# Nanobody substitutions against a GYD family protein

The target is a GYD family protein from Cupriavidus sp. USMAHM13.

Target sequence: MPTFIMLTRLNPDAVRSPSGLEQLEREAMKRVRQECPDVKWLNSYAVLGPCDYLDVFTASDIETAARVSTLIRTFGHAQTEIWTATEWDRFKEIVRTLPGPG

Starting nanobody, numbered sequentially along the chain: EVQLLESGGGLVQPGGSLRLSCAASGRTFILAGYGWFRQAPGKGREFVATINVDDDKTYYGDSVKGRFTISRDNSKNTAYLQMNSLRAEDTAVYYCAAAMNDSDDYDLPSNYAYWGQGTQVTVSS

Modelled complex:
Amino acid sequence: MPTFIMLTRLNPDAVRSPSGLEQLEREAMKRVRQECPDVKWLNSYAVLGPCDYLDVFTASDIETAARVSTLIRTFGHAQTEIWTATEWDRFKEIVRTLPGPG
Amino acid sequence: EVQLLESGGGLVQPGGSLRLSCAASGRTFILAGYGWFRQAPGKGREFVATINVDDDKTYYGDSVKGRFTISRDNSKNTAYLQMNSLRAEDTAVYYCAAAMNDSDDYDLPSNYAYWGQGTQVTVSS
């Protein structure tokens, strides 16, 4: 199954307290599990960069990843960006099948 | 990132009770469920109980069914294992575990991404 990386940036004015933010995030993840049951979460990080969260998951296709992104934007009150990713070992297999410069 | 910390282990007489707690911290909203596993000396990890965070559905290992109860408290990000009618064979290190995904393999350790350090439970007269 394809691998996706989701970068999440929380809206600055979406939540006024830590407990309120946590509740919104829990409801968003509950909705994702209900609507996208074939998604498998691999890793999750709080990051100190241009976004707040970095999550790695697999899903059957880009439409499923889009559903995940949309649910987080709607119920999590956040902005999201989705990257496709290939695991390094799989990428090495792709490279091995490419024609050499000859 | 999730961290799990167990507490409540100790020494208890046969027939007694203990309540284990598992406090979760970090990004706990990514968790789909909590589980308890145990490991007696010289044995592999044995599934004890699991609870789903969305609907609170629970499952138990055959050896503890009817004696142990898993529960949780959303407001504290904490899961509990109430252990009643304890027996000598319940002696083990008990581990809290947390899953990021719903799975029919709720009784397999590989379903759980996060693990506590464990708490010792000893049932001895």

All structures here are computed, and each change in binding is a model's prediction about the interface rather than a measurement.

## CDR1 and its neighbouring loops

Problem: What happens when the binder takes the CDR1 substitution I30M?

Solution: Predicted affinity increases, and this design becomes the incumbent, the best so far and the base for further substitutions. Ile30 only grazes the target's Met29, Arg33 and Ser44, whereas methionine packs against its Met29, Trp41 and Ser44. The longer, unbranched side chain probably reaches this largely hydrophobic patch more easily, although the binder's Met100 loses contact with target Leu42.

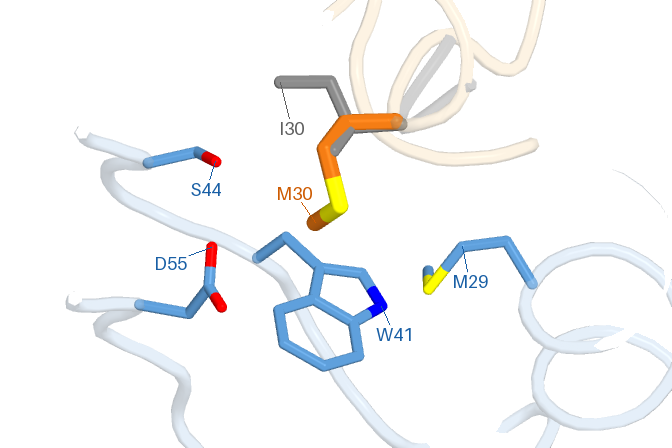
I30M beside target Met29, Trp41, Ser44 and Asp55, with the old side chain gray, the new one orange and target residues blue. Here and below, any dashes link polar atoms that lie close in one sampled model; some don't hold up in repeat predictions, and the text doesn't count them.

Problem: How does the binder fare with R27K in CDR1 plus N101I and Y114N in CDR3?

Solution: The predicted effect is strongly negative, and the model cannot place the binder reliably. In the incumbent, Arg27 forms a salt bridge with target Asp55, hydrogen-bonds to Ser44 and packs on Tyr53. Binder Asn101 rests against target Lys40 and Trp41 and hydrogen-bonds to the latter's backbone, while binder Tyr114 just brushes target Ser44. Lysine lacks arginine's flat, multi-donor tip and isoleucine lacks a polar side chain, so either could be responsible.

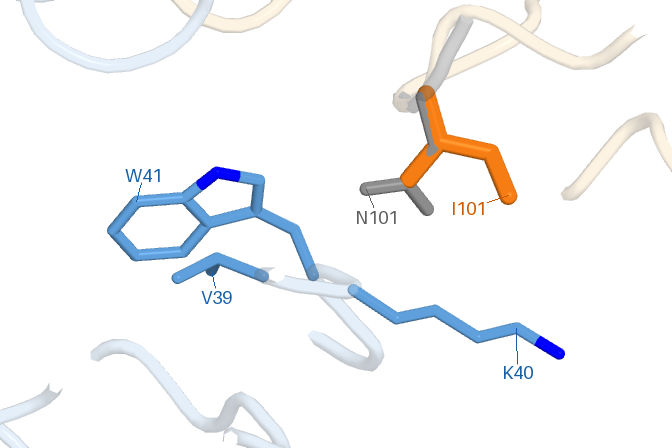
N101I, laid onto the incumbent's pose, near target Val39, Lys40 and Trp41.

Problem: What follows from L31F in CDR1 together with D54E in CDR2?

Solution: Predicted affinity decreases sharply, with no dependable pose. Binder Leu31 has only glancing contact with target Arg33, but binder Asp54 forms a salt bridge with that arginine and packs on target Lys30. Glutamate keeps the charge at a longer reach and phenylalanine adds bulk; their effects cannot be separated here.

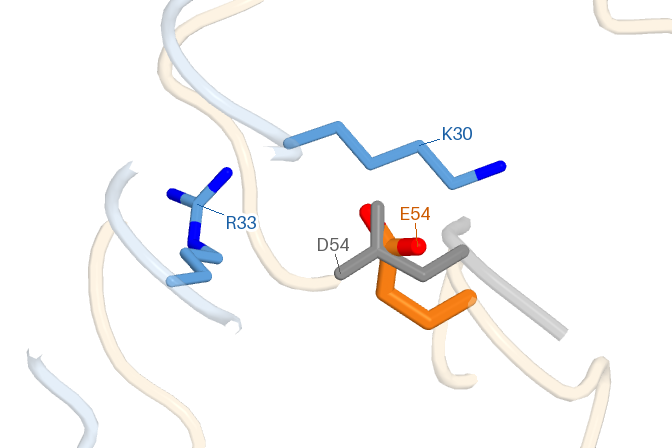
D54E beside target Lys30 and Arg33.

Problem: What is the effect of F29G in CDR1 with A113K in CDR3?

Solution: The predicted effect is positive, and both substitutions enter the incumbent. Glycine gives up Phe29's packing on target Glu25, Arg26 and Tyr53. Where Ala113 has no lasting contact, lysine hydrogen-bonds to target Asn43 and the backbone of Leu42. The binder's Arg27 and Met30 also trade their contacts with target Ser44 for Glu25, the arginine forming a salt bridge. Either the new bonds or this rearrangement could explain the gain.

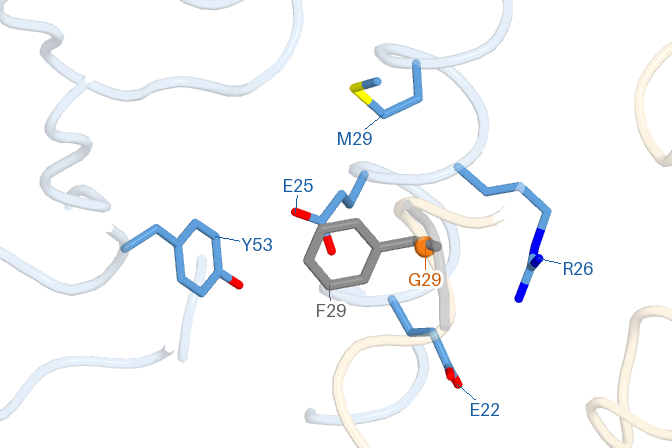
F29G among target Glu22, Glu25, Arg26, Met29 and Tyr53.

Problem: How does the binder respond to G26M and R27T in CDR1, with N101D in CDR3?

Solution: A large decrease in predicted affinity results, and the pose becomes uncertain. Threonine cannot reproduce Arg27's salt bridges with target Glu25 and Asp55. Aspartate lacks the amide donor that Asn101 probably offers the backbone of target Trp41. Methionine adds bulk where Gly26 skims target Glu22. Any of these may contribute.

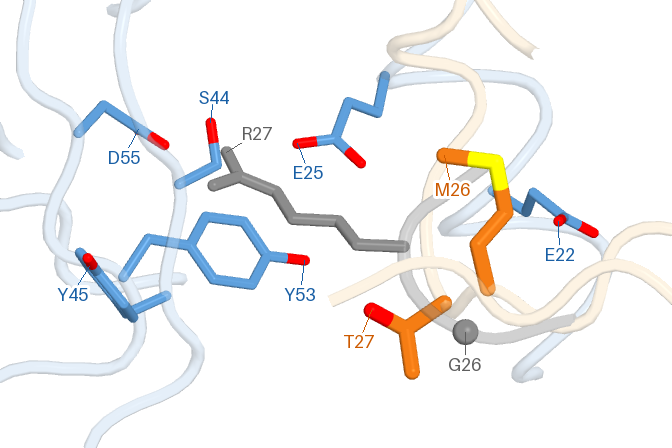
R27T and G26M, laid onto the incumbent's pose, near target Glu22, Glu25, Tyr53 and Asp55.

## Around the target's helix and Trp41

Problem: What do G29W in CDR1 and M100L in CDR3 do together?

Solution: Predicted affinity is essentially unchanged, so the incumbent stays. Tryptophan packs on target Glu25, Arg26 and Tyr53, as phenylalanine did, and leucine keeps Met100's contact with target Trp41. However, binder Arg27 and Met30 let go of target Glu25, and Arg27 returns to target Ser44. These gains and losses may cancel.

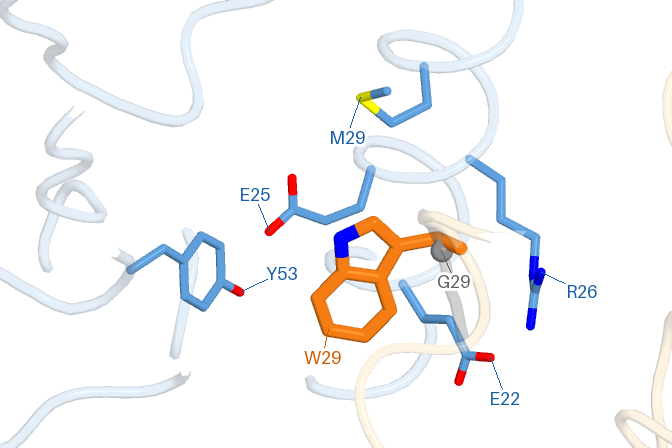
G29W among target Glu22, Glu25, Arg26, Met29 and Tyr53.

Problem: What comes of pairing M100L with D102E, both in CDR3?

Solution: The predicted effect is neutral, and neither is kept. Leucine again packs on target Trp41. Binder Asp102 scarcely reaches target Arg33, while the longer glutamate packs against it and forms a salt bridge. Binder Asp54 already pairs with this arginine, so a second acid may add little.

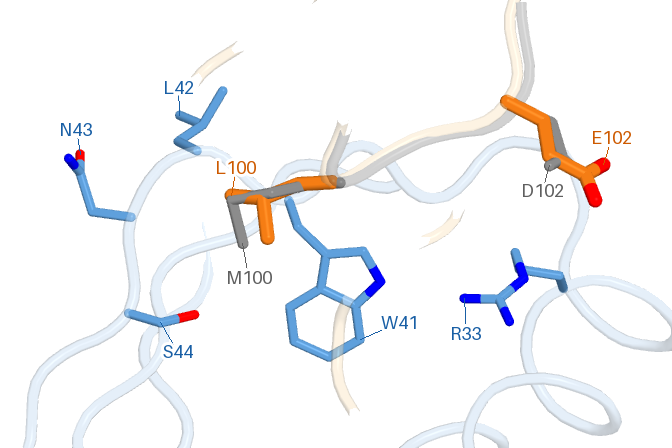
M100L and D102E near target Arg33, Trp41, Leu42, Asn43 and Ser44.

Problem: What happens with G26F and T28A in CDR1 plus V53E in CDR2?

Solution: Predicted affinity falls steeply, and the binder shifts on the target. Phe26 finds no lasting partner, and Ala28 loses threonine's hydrogen bond to target Glu22. The binder's Asn77 loses its bond to Glu22 too, and its Arg27 and Met30 stop packing on target Glu25. Binder Glu53 gains a salt bridge with target Arg26, but this and a few other new contacts apparently cannot compensate.

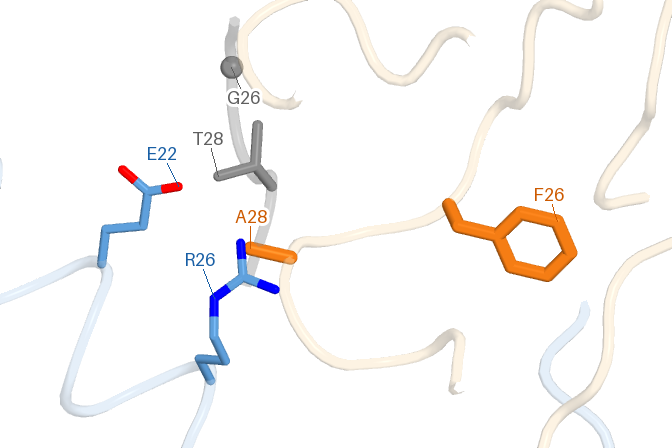
T28A and G26F near target Glu22 and Arg26.

Problem: What does M100L do by itself?

Solution: It makes no appreciable difference to predicted affinity, and the incumbent retains Met100. Both side chains pack on target Trp41, suggesting that this CDR3 contact needs a suitable hydrophobic surface rather than methionine's sulfur.

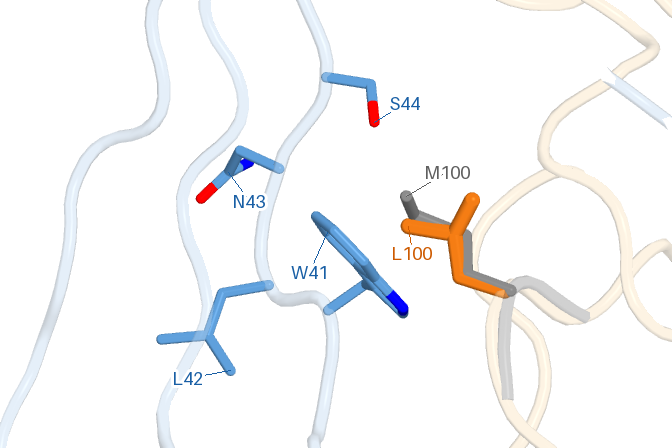
M100L beside target Trp41, Leu42, Asn43 and Ser44.

Problem: How does R27Y in CDR1 fare alongside N101I in CDR3?

Solution: The predicted effect is heavily negative, leaving no trustworthy pose. Tyrosine might still pack on target Tyr53, but it has no positive charge for target Glu25 and Asp55. Isoleucine also removes the side-chain hydrogen bonding available to Asn101 at target Trp41's backbone. Which loss matters more is unresolved.

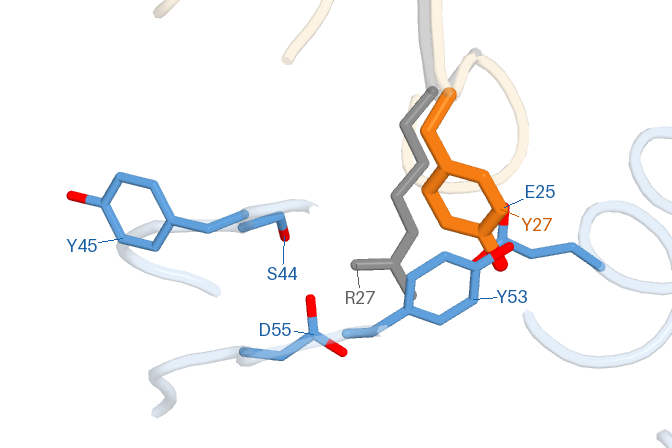
R27Y, laid onto the incumbent's pose, near target Glu25, Ser44, Tyr53 and Asp55.

Problem: What results from G26E and L31K in CDR1, with M100I in CDR3?

Solution: Predicted affinity decreases greatly, and the model settles on no reliable placement. Binder Gly26 and Leu31 lie just within reach of target Glu22 and Arg33 respectively, so each new charge could face a like charge. Isoleucine, branched close to the backbone, may also fit target Trp41 less well than methionine or leucine. None of these explanations is tested alone.

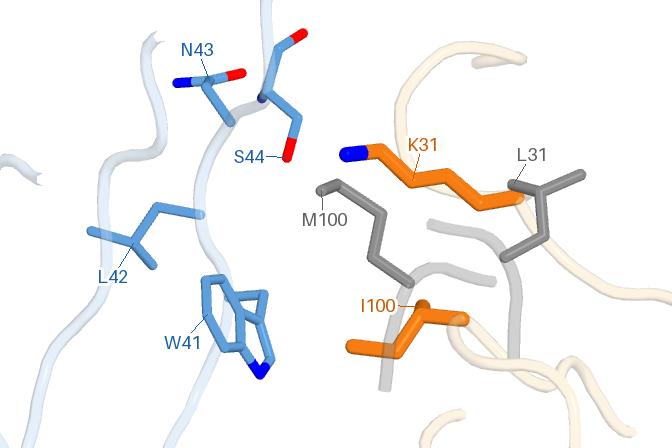
M100I and L31K, shown with target Trp41, Leu42, Asn43 and Ser44.

Problem: What is the effect of M30K in CDR1 with K113S in CDR3?

Solution: Predicted affinity holds about level, and the incumbent stands. Binder Lys30 exchanges methionine's packing on target Glu25, Met29 and Trp41 for packing and a hydrogen bond at target Ser44. Ser113 loses lysine's bonds to target Leu42 and Asn43, while binder Met100 regains contact with Leu42. Neither Met30 nor Lys113 seems indispensable, though compensation is possible.

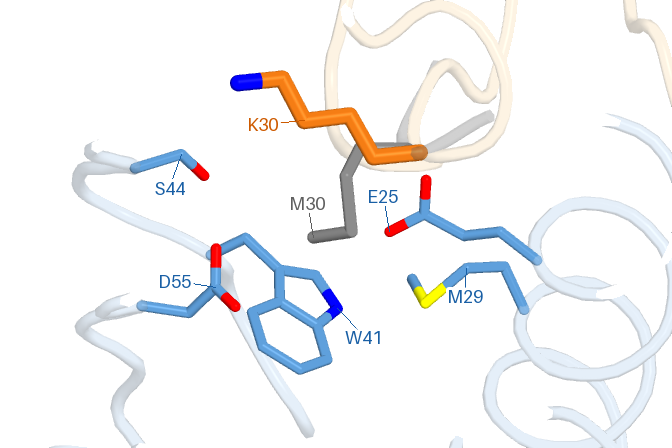
M30K among target Glu25, Met29, Trp41, Ser44 and Asp55.

## CDR2 and the helix's basic residues

Problem: How does the binder fare with L31F and A32P in CDR1 plus D54E in CDR2?

Solution: The predicted effect is severely negative, with no credible pose. In the incumbent, Ala32 packs on target Arg33, Leu31 grazes it, and Asp54 pairs with it while also making a backbone hydrogen bond with target Lys30. Proline could distort the loop, but L31F and D54E already fare badly together without it.

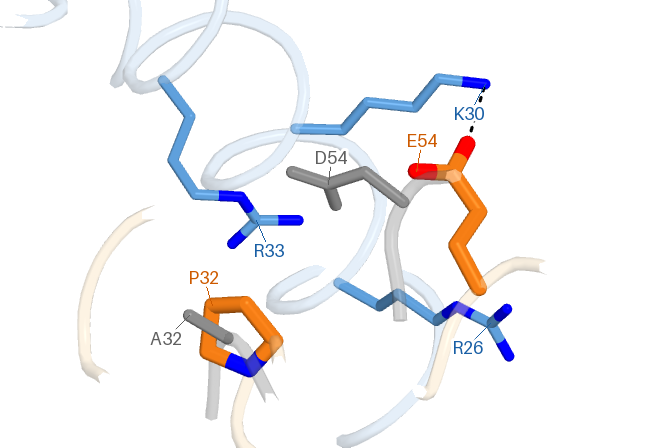
D54E and A32P near target Arg26, Lys30 and Arg33.

Problem: What happens when D54E is paired with D102L in CDR3?

Solution: Here predicted affinity decreases by a wide margin. Glu54 keeps the salt bridge with target Arg33 and packs on both it and Lys30, but loses the backbone hydrogen bond with Lys30. Leu102 removes an acid near Arg33 and makes no stable contact. Binder Met30 and Met100 even gain backbone hydrogen bonds with that arginine, so the contacts do not readily explain a drop this large.

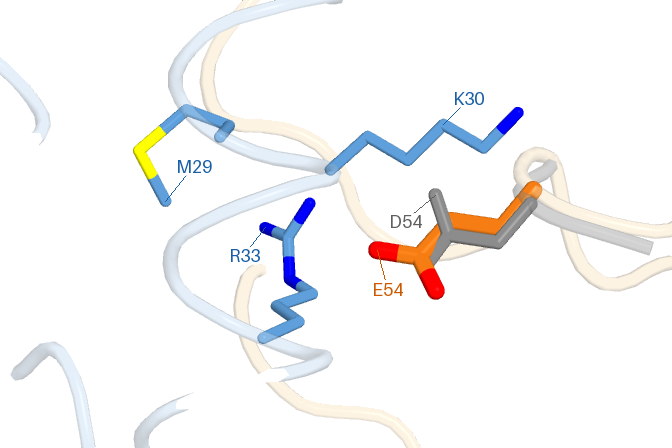
D54E beside target Met29, Lys30 and Arg33.

Problem: What follows from G29W and G33S in CDR1 together with V53Q in CDR2?

Solution: Predicted affinity increases, and all three are carried forward. Trp29 packs on target Glu22, Glu25, Arg26 and Tyr53 and makes a backbone hydrogen bond with target Arg33. Binder Gln53 hydrogen-bonds to target Arg26, whereas valine only brushes Arg33. Binder Ser33, like glycine, has no consistent contact. Meanwhile, binder Arg27 loses target Glu25, and binder Thr28 its bond to target Glu22. Since G29W is neutral alongside M100L, its new companions probably matter.

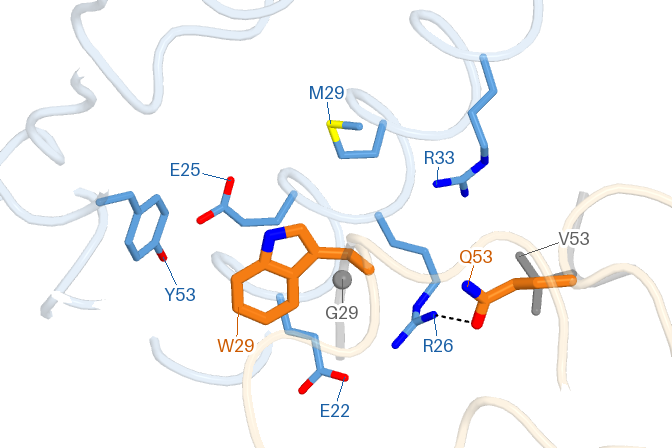
G29W and V53Q among target Glu22, Glu25, Arg26, Met29, Arg33 and Tyr53.

Problem: What do R27F in CDR1 and Q53D in CDR2 do together?

Solution: Their predicted effect is strongly negative, and the binder's placement is left in doubt. Phenylalanine cannot keep Arg27's salt bridge with target Asp55, even if it could pack on target Tyr53. Aspartate complements the charge of target Arg26 but may be too short to replace Gln53's hydrogen bond to it.

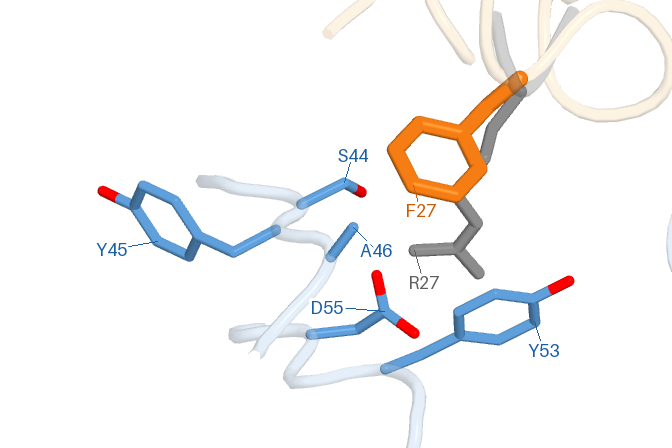
R27F, laid onto the incumbent's pose, near target Ser44, Tyr53 and Asp55.

Problem: What does A32S in CDR1 do?

Solution: Predicted affinity stays much the same, and the incumbent remains. Both alanine and serine make only marginal contact with target Arg33, so the added hydroxyl seems to offer little. Binder Lys113 loses its hydrogen bond to target Asn43 at no evident cost.

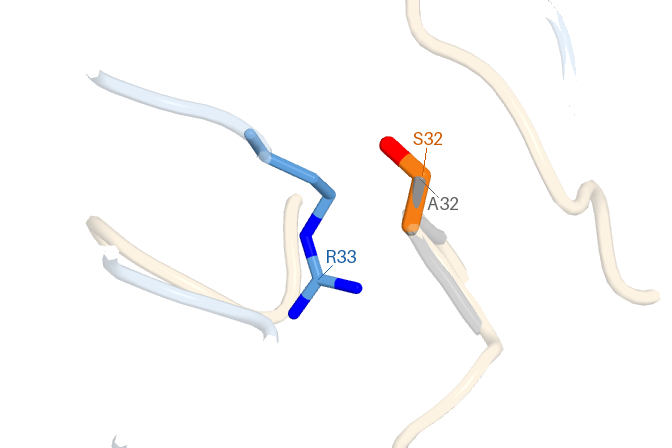
A32S beside target Arg33.

## What the target wants

The best design overall carries F29W, I30M, G33S, V53Q and A113K. Its predicted affinity is far higher than the starting nanobody's, and its interface is modelled with confidence.

Final sequence: EVQLLESGGGLVQPGGSLRLSCAASGRTWMLASYGWFRQAPGKGREFVATINQDDDKTYYGDSVKGRFTISRDNSKNTAYLQMNSLRAEDTAVYYCAAAMNDSDDYDLPSNYKYWGQGTQVTVSS

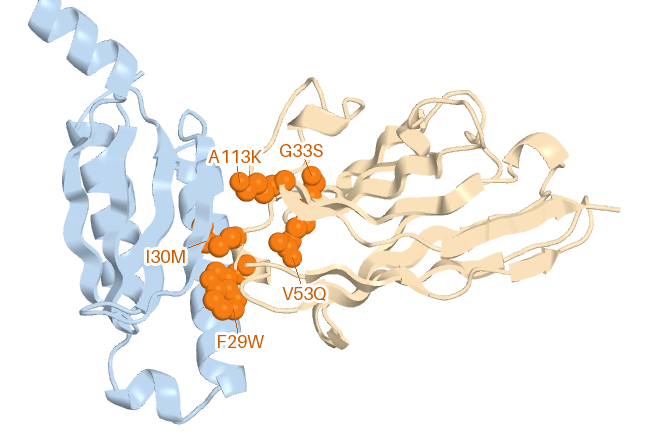
The final complex, with the target pale blue, the binder pale orange and side chains that differ from the start as orange spheres.

In CDR1, the predictions favor arginine at 27, paired with target Asp55 and lying against Tyr53. Methionine at 30, packing on target Met29 and Trp41, is the only substitution shown to help alone. Tryptophan at 29 covers the target's helix, although glycine also serves.

In CDR2, they favor glutamine at 53 and aspartate at 54, facing target Arg26 and Arg33 respectively. Framework Asn77 adds hydrogen bonds to target Glu22 and Arg26. In CDR3, they favor methionine or leucine at 100 against target Trp41, and asparagine at 101 bonding to its backbone. Lysine at 113 reaches target Leu42 and Asn43 but appears less critical.

The predictions disfavor replacing the binder's Gly26, Arg27, Leu31 or Asn101, lengthening Asp54 to glutamate, and placing an acid at binder position 53. Each of these appears only in combination with other substitutions, so the individual warnings remain provisional.